# Changing a minibinder against a DUF2284 domain-containing protein

Let us begin with a tyrosine. It sits on a loop of our target, a DUF2284 domain-containing protein from Bacillota, and it meets the starting minibinder both through packing and through hydrogen bonds.

Here is the target, possibly one domain of the full protein: MNDPEALVQTILREGAQNARVVNVCDLVFDSMFRSLCVANSCGRYGKCYTCPPDVGDIDTLMDEARGYDRGVLYQTIWPLEDSFDIEGMQVAGSQHSALSQRIHGYLDKNMLHLSGGGCRLCEVCAKQENKPCRFPGQAIASMSAYGLNVYEAAKLAGLKYVNGANTVTYFGIVFMRDHPNA

And here is the 67-residue binder: NEEEELIEEIEQLIKFMPPDLQQQIRRLLELLRASKDPEEKKKAKQLLKYIKKNPGFIFGDVSFSLP

Structure prediction before any mutation:
């Protein structure tokens, strides 16, 4: 399938609050996100197959994403009980991941799917056991792992980056080619 | 101390975050530094630790808003 508007409708049907088509050539990519991960500021470096270094070289990943024509940027918006509702943020993250996995089931192999929060398929990634990924082909890397500036992408798409007091918003994107077999 | 280390770590990361998130994080840092309410300081500290542990917030894949 190479109809981005049809994919928008599928994503909305699965429960995303908003979804918009963007042109990949207008997106902003920044390798600085990788430099921060290499410094291990987040504590996940080397611990997950969708994290550096196993996810791959940043310039290679950015070039891969830039090779697509269109993206469908989507967001999920979750209310929190109050400003300090960490439990609600954790539930939102799990629900967004589940929704992203349902979307993933509609995609063909000529598409690239990235989602905020990274892979949440396993409690402890098989990488930490030095074993192959337990769910090959189903692990979804984050947009920032590919260098995508999600803040600028949301602006480009006309999506609100912050969606009201006491909310958390997750993003995801599906990259598509206009002519996948040409 | 642990609190000062957390503040310093967050301040090094904040400049790389999206502007809207920078604003929210600065509000949390002010609560941690200056709130007179011990429960509010504790909650702000817990949330900052959570954000630091979840890099989607730092890199902008995820956003949030305080009241």
């Amino acid at each position: 399938m190479n109809d981005p508007e049809a994919l928008v409708q599928t994503i909305l049907r699965e429960g995303a609050q908003n979804a918009r088509v963007v042109n990949v050539c207008d997106l902003v990519f920044d390798s600085m996100f990788r430099s921060l991960c290499v410094a291990n500021s987040c504590g996940r470096y080397g611990k997950c197959y969708t994290c550096p270094p196993d996810v791959g070289d940043i310039d290679t990943l950015m070039d891969e994403a830039r090779g697509y024509d269109r993206g469908v940027l989507y967001q999920t918006i979750w209310p929190l009980e109050d400003s300090f509702d960490i439990e609600g943020m954790q539930v939102a993250g799990s629900q967004h991941s589940a929704l992203s996995q349902r979307i993933h089931g509609y995609l063909d192999k000529n598409m690239l799917h990235l989602s905020g929060g990274g892979c949440r398929l396993c409690e402890v990634c098989a990488k930490q056991e030095n074993k192959p990924c337990r769910f090959p082909g189903q692990a979804i890397a984050s947009m920032s792992a590919y260098g995508l500036n999600v803040y600028e992408a949301a602006k480009l798409a006309g999506l609100k980056y912050v969606n009201g007091a006491n909310t958390v918003t997750y993003f995801g994107i599906v990259f598509m080619r206009d002519h996948p077999n040409a | 101390n642990e609190e000062e280390e957390l503040i310093e770590e967050i301040e090094q990361l904040i400049k790389f975050m999206p502007p809207d998130l920078q604003q929210q994080i600065r509000r949390l840092l002010e609560l941690l530094r200056a709130s007179k309410d011990p429960e509010e300081k504790k909650k702000a500290k817990q949330l900052l630790k959570y954000i630091k542990k979840n890099p989607g917030f730092i890199f902008g894949d995820v956003s949030f808003s305080l009241p």

Our tyrosine is target Y161. Beside it, binder residues 61 to 65 pair with the target strand running from N166 to F171, while the binder's helices cover hydrophobic patches around target L36 and F84. Each variant is made from the template, meaning the best design so far, and compared with it. All structures and effects here come from a structural model, so they are probable but untested.

1. We start with L21F and P55K, and predicted affinity decreases. In the binder's second helix, L21 rests against target Y161, which phenylalanine only grazes. In the fourth helix, lysine keeps the proline's contact with target C42 but trades R44 for C37. Either change could be responsible.

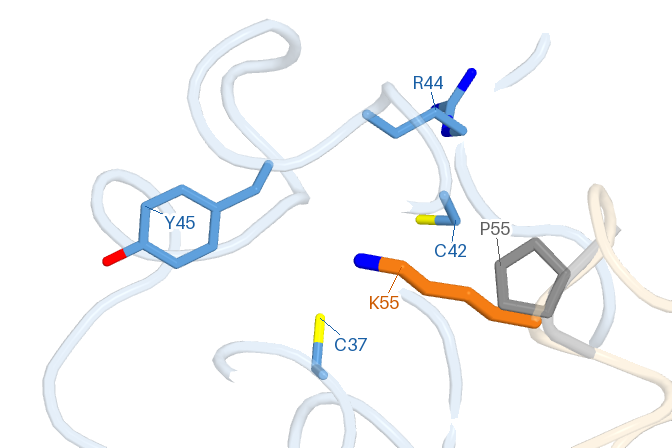
P55K near target C37, C42 and R44, with the old side chain gray, the new one orange and target residues blue. Each close-up shows one of several predicted models, with close polar atoms joined by dashes; the text goes by what most predictions agree on, which may be fewer bonds.

2. G60I with V62Y comes out behind in the prediction. The loop isoleucine reaches target F33, N149 and Y151, and the strand tyrosine stays against target Y170. Between them, however, binder D61 loses its hydrogen bond to the target M143 backbone, so the extra bulk may displace the loop.

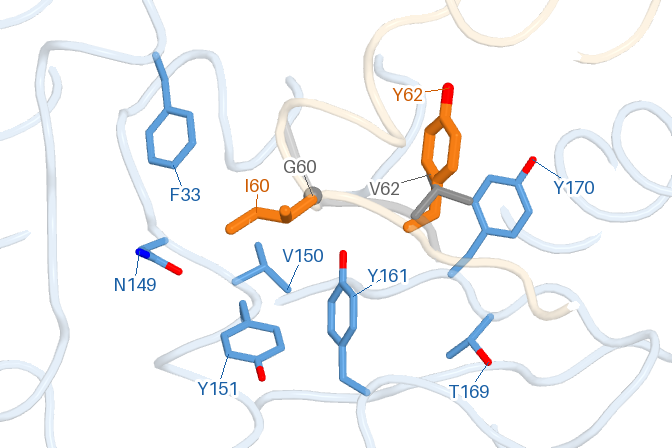
G60I and V62Y among target F33, Y151, Y161 and Y170.

3. Y50P with D61N is predicted to be very harmful. In the template, Y50 lies across target I86, M89 and Q90, and D61 hydrogen-bonds to target M143 and S144. The variant cannot be placed reliably, leaving no new contacts to read. Proline may disrupt the third helix, and asparagine removes a possibly useful charge.

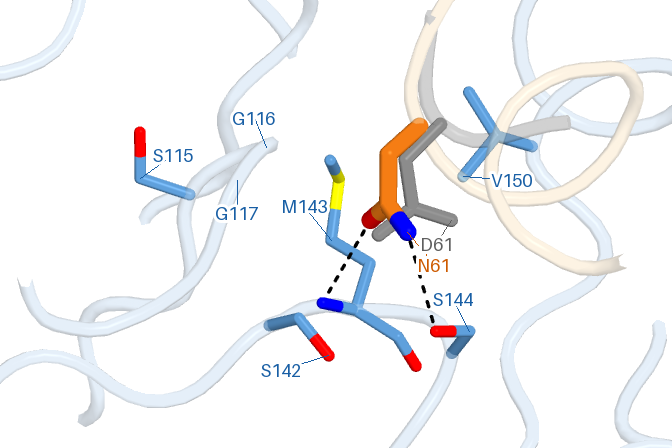
D61N beside target G116, M143 and S144.

4. With P18L and L66M, predicted affinity decreases. Leucine, in the loop before the second helix, keeps target Y151 but loses Y161, and binder P19 also leaves Y151. Near the binder's end, methionine hardly reaches target S83, which L66 contacts. Both sites appear to loosen.

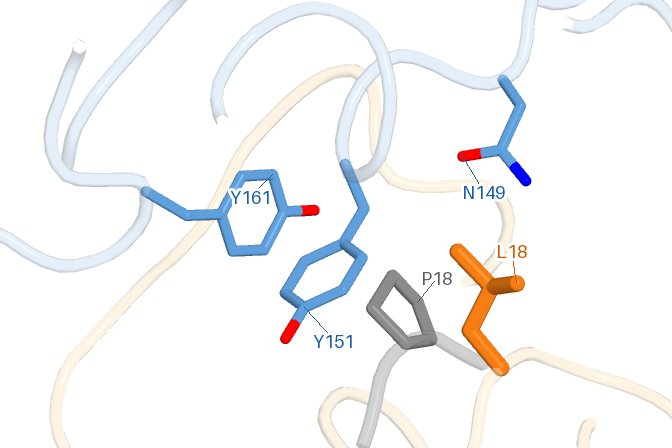
P18L with target N149, Y151 and Y161.

5. F57W and G60I together fall far behind in the prediction. F57, in the fourth helix, touches target V168, whereas tryptophan finds no stable partner. Isoleucine adds contacts with target F33 and V150 to no net benefit, perhaps because this stretch has little room.

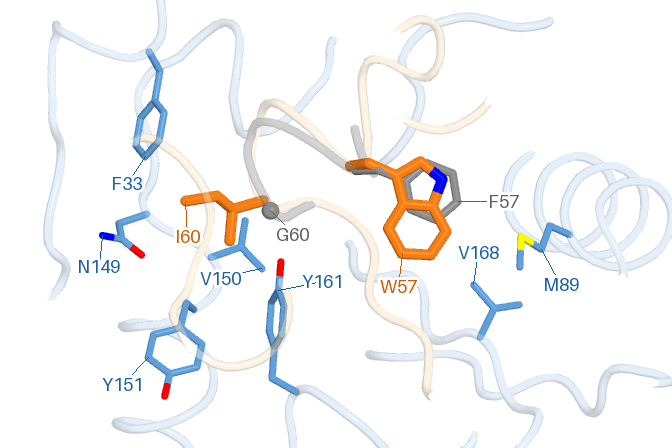
F57W and G60I with target F33, V150, Y161 and V168.

6. L21M with D61E is predicted to be helpful. Methionine largely gives up the leucine's contact with target Y161. Glutamate preserves the aspartate's hydrogen bonds to target M143, S144 and F171. Its longer reach may seat the acid more comfortably, but the contacts show no clear cause, and neither change is tested alone. Both enter the template.

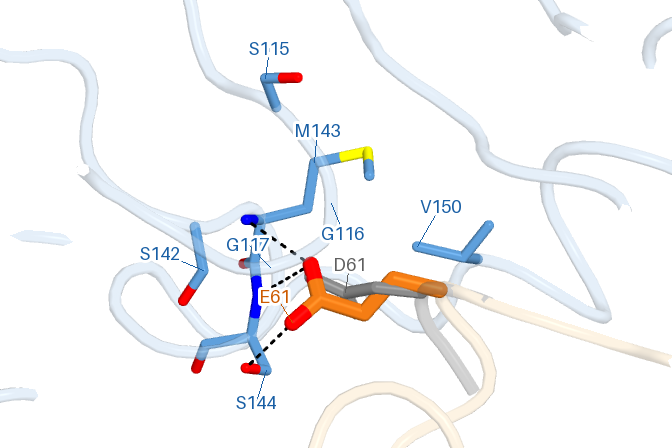
D61E beside target G116, G117, M143 and S144.

7. D20E leaves predicted affinity about the same. Early in the second helix, D20 hydrogen-bonds to target Y151 and touches Y161 and V162. Glutamate simply leans on Y151 and V162, suggesting that this hydrogen bond contributes little. We keep D20.

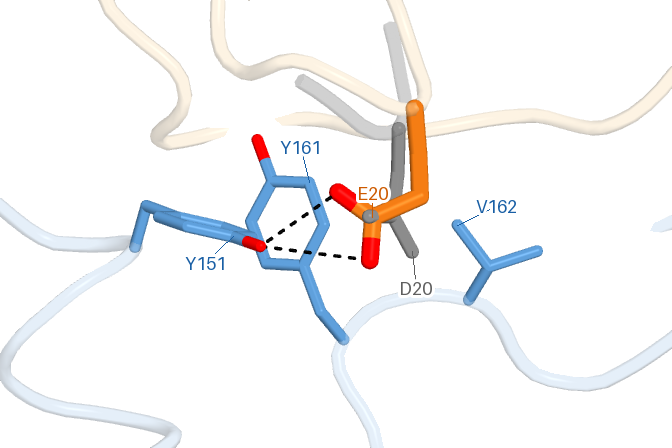
D20E near target Y151, Y161 and V162.

8. P55D is predicted to be harmless, though it brings no gain. Aspartate meets target C42 as proline does, so this contact apparently does not require the ring. The template retains P55.

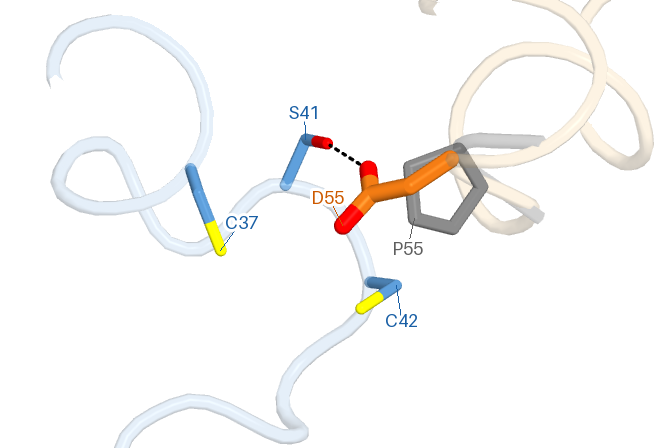
P55D next to target C37, S41 and C42.

9. Now take P18K, for which predicted affinity decreases. Lysine still reaches target Y151 and Y161, so its partners alone do not explain the result. My inference is that proline's rigid ring shapes the loop and fits these aromatic residues better than a flexible, charged chain.

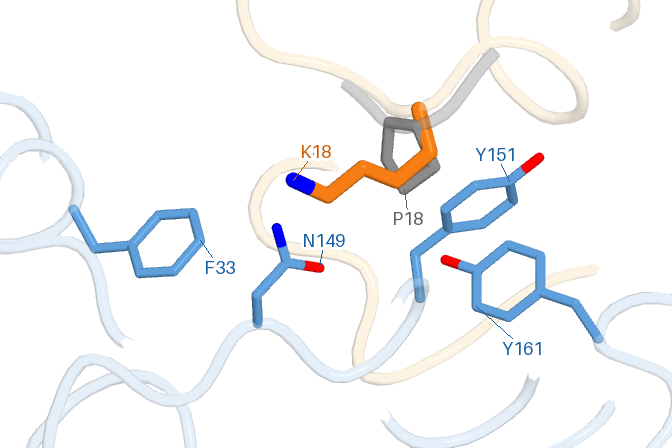
P18K with target F33, Y151 and Y161.

10. L47I with E61M is predicted to be harmful. In the third helix, isoleucine keeps target F84 and M89 and adds I86. Methionine nestles among target G116, M143 and their neighbors, but loses glutamate's side-chain hydrogen bonds to M143 and S144. Leaving those polar groups unsatisfied is a plausible cost, although L47I may contribute.

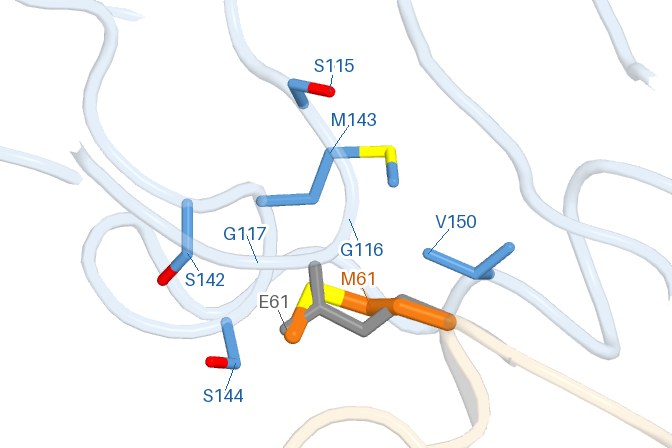
E61M among target G116, S142, M143, S144 and V150.

11. P18E comes out behind in the prediction. Glutamate holds target Y151 but loses Y161, and binder P19 and D20 shed contacts too. Since either charge does worse here, the likely common cause is the missing proline.

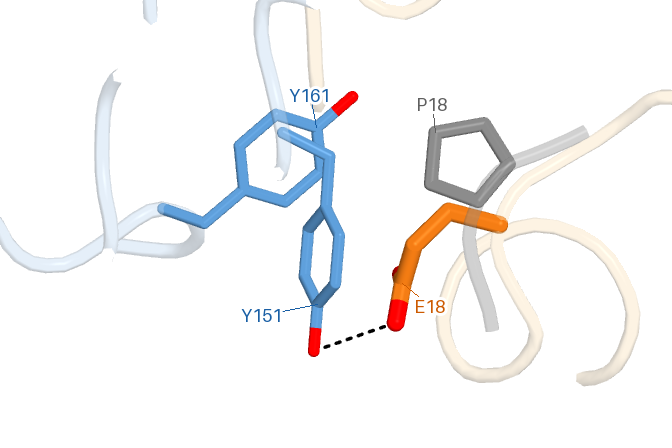
P18E beside target Y151 and Y161.

12. When Y50S accompanies F57I, predicted affinity decreases. Serine retains only target I86 from the tyrosine's span of I86, M89 and Q90. Isoleucine makes no lasting contact where F57 meets target M89 and V168. Losing aromatic coverage probably matters, but we cannot apportion the effect.

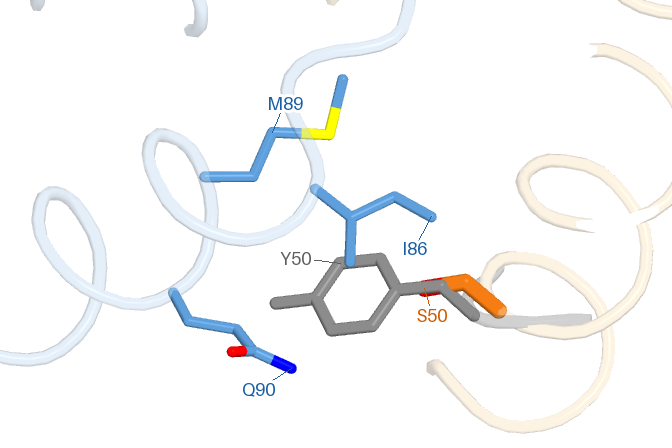
Y50S with target I86, M89 and Q90.

13. With S65N, predicted affinity increases. The template's serine, at the end of the binder strand, offers just a backbone hydrogen bond to target N166. Asparagine keeps that, restores pairing with target T167, fits against V162, G164 and A165, and hydrogen-bonds to the N163 backbone. Its longer amide seems to reach a loop that serine cannot. N65 joins the template.

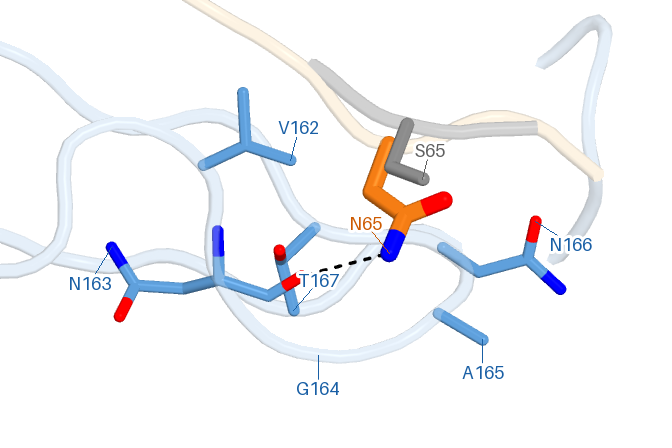
S65N along target residues V162 to T167.

14. K43M with F64K is predicted to be strongly harmful. Position 43, in the third helix, touches target F84 either way. On the strand, lysine keeps the phenylalanine's partners, target M89 and V168, and bonds to the S83 backbone, while binder N65 loses its bond to target N163. I suspect the charge in hydrophobic surroundings, though this pair cannot prove it.

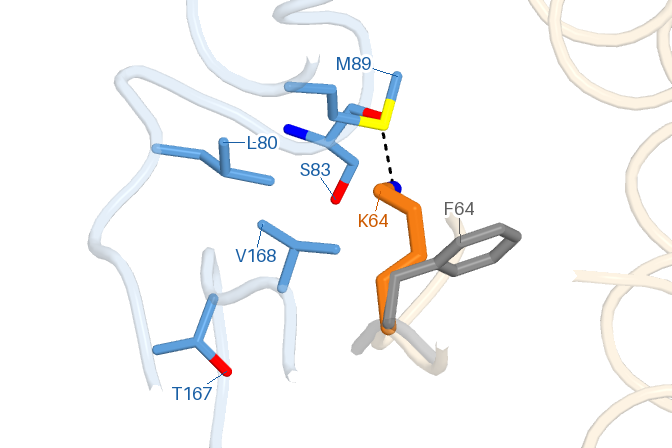
F64K among target L80, S83, M89 and V168.

15. F16K and P18W put the variant behind in the prediction. In the first helix, F16 covers target M32 and L36, while lysine reaches only L36. Tryptophan adds target N149 to proline's partners, but binder P19 loses target Y151. Reduced hydrophobic cover and an altered loop could both matter.

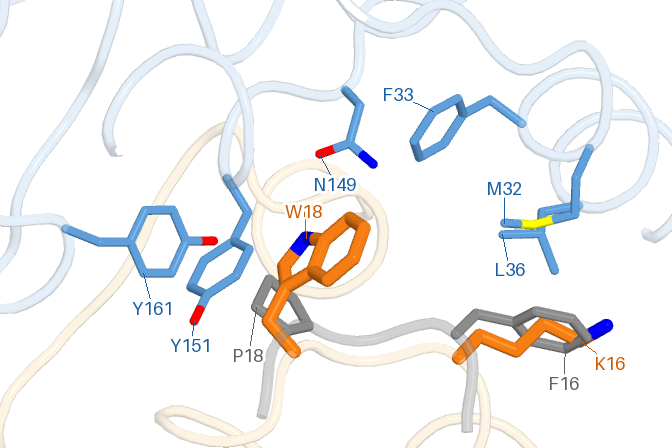
F16K and P18W with target M32, L36, Y151 and Y161.

16. D20E, tried on the current template, makes no appreciable difference to predicted affinity. Both acids touch target V162, so the extra length seems unimportant. D20 stays.

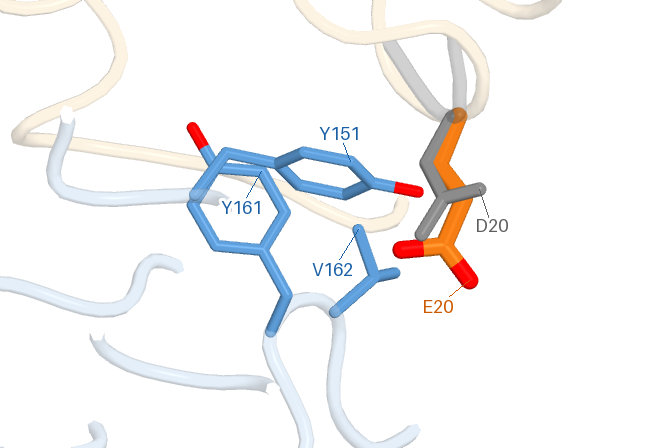
D20E alongside target Y151, Y161 and V162.

17. K53G comes out level in the prediction. This third-helix position only brushes target C42 with or without its side chain, so there is probably little to lose. We keep K53.

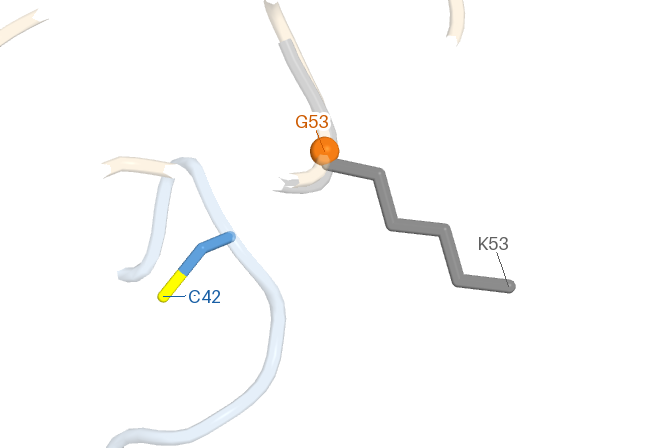
K53G near target C42.

18. A44S combined with K53G is predicted to be harmless, with no advantage. Both sit in the third helix and remain marginal to the interface, 44 near target F84, and 53 near target C42 and now R44. Neither is carried forward.

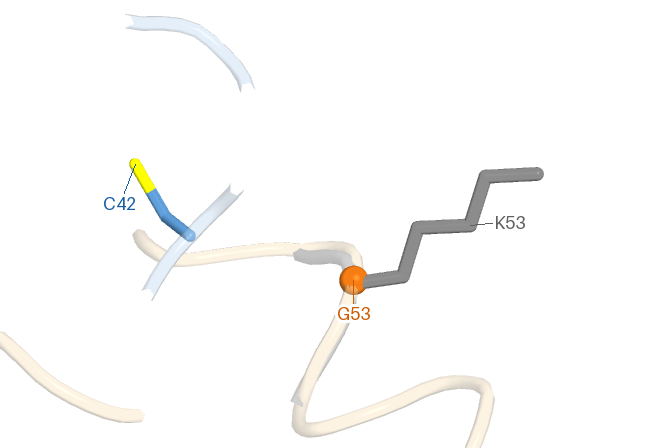
K53G shown with target C42.

The best design, then, carries L21M, D61E and S65N. It comes out ahead of the start in the prediction, and its interface is modelled with confidence.

Here is its sequence: NEEEELIEEIEQLIKFMPPDMQQQIRRLLELLRASKDPEEKKKAKQLLKYIKKNPGFIFGEVSFNLP

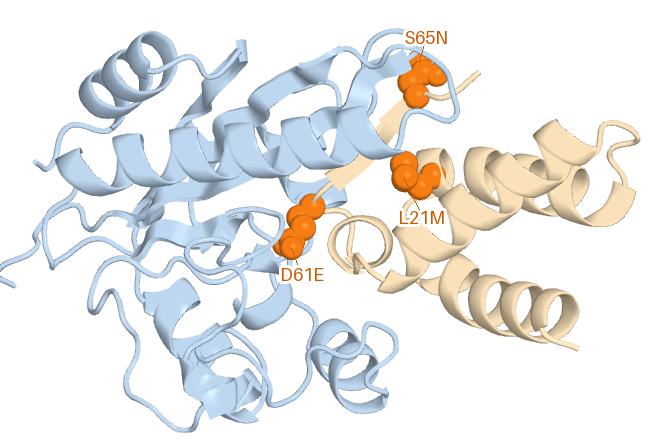
The whole final complex, with the target pale blue, the binder pale orange and the side chains from L21M, D61E and S65N as orange spheres.

So what does this target want? The predictions favor a paired binder strand flanked by polar side chains that reach the target's backbone. At binder position 65, that means asparagine against the loop around target N163, the only gain traced to a single change. At 61, it appears to mean an acid, with glutamate bonding to target G117, M143 and S144, although that evidence comes from paired changes.

Around this core, the predictions favor proline at binder position 18, against target Y151 and our opening tyrosine, Y161. Paired changes also suggest keeping binder F16 on target M32 and L36, Y50 on I86, M89 and Q90, and F64 on M89 and V168. Binder F59 and S63 contribute contacts but are never varied, while positions 20, 44, 53 and 55 each tolerate a substitution.

The predictions argue against replacing binder P18 and, less certainly, against crowding positions 57 and 60, removing the acid at 61, putting proline at 50, or placing a charge at 64. Added contact alone does not ensure higher predicted affinity: the side chain's chemistry and shape must also suit the surface it meets.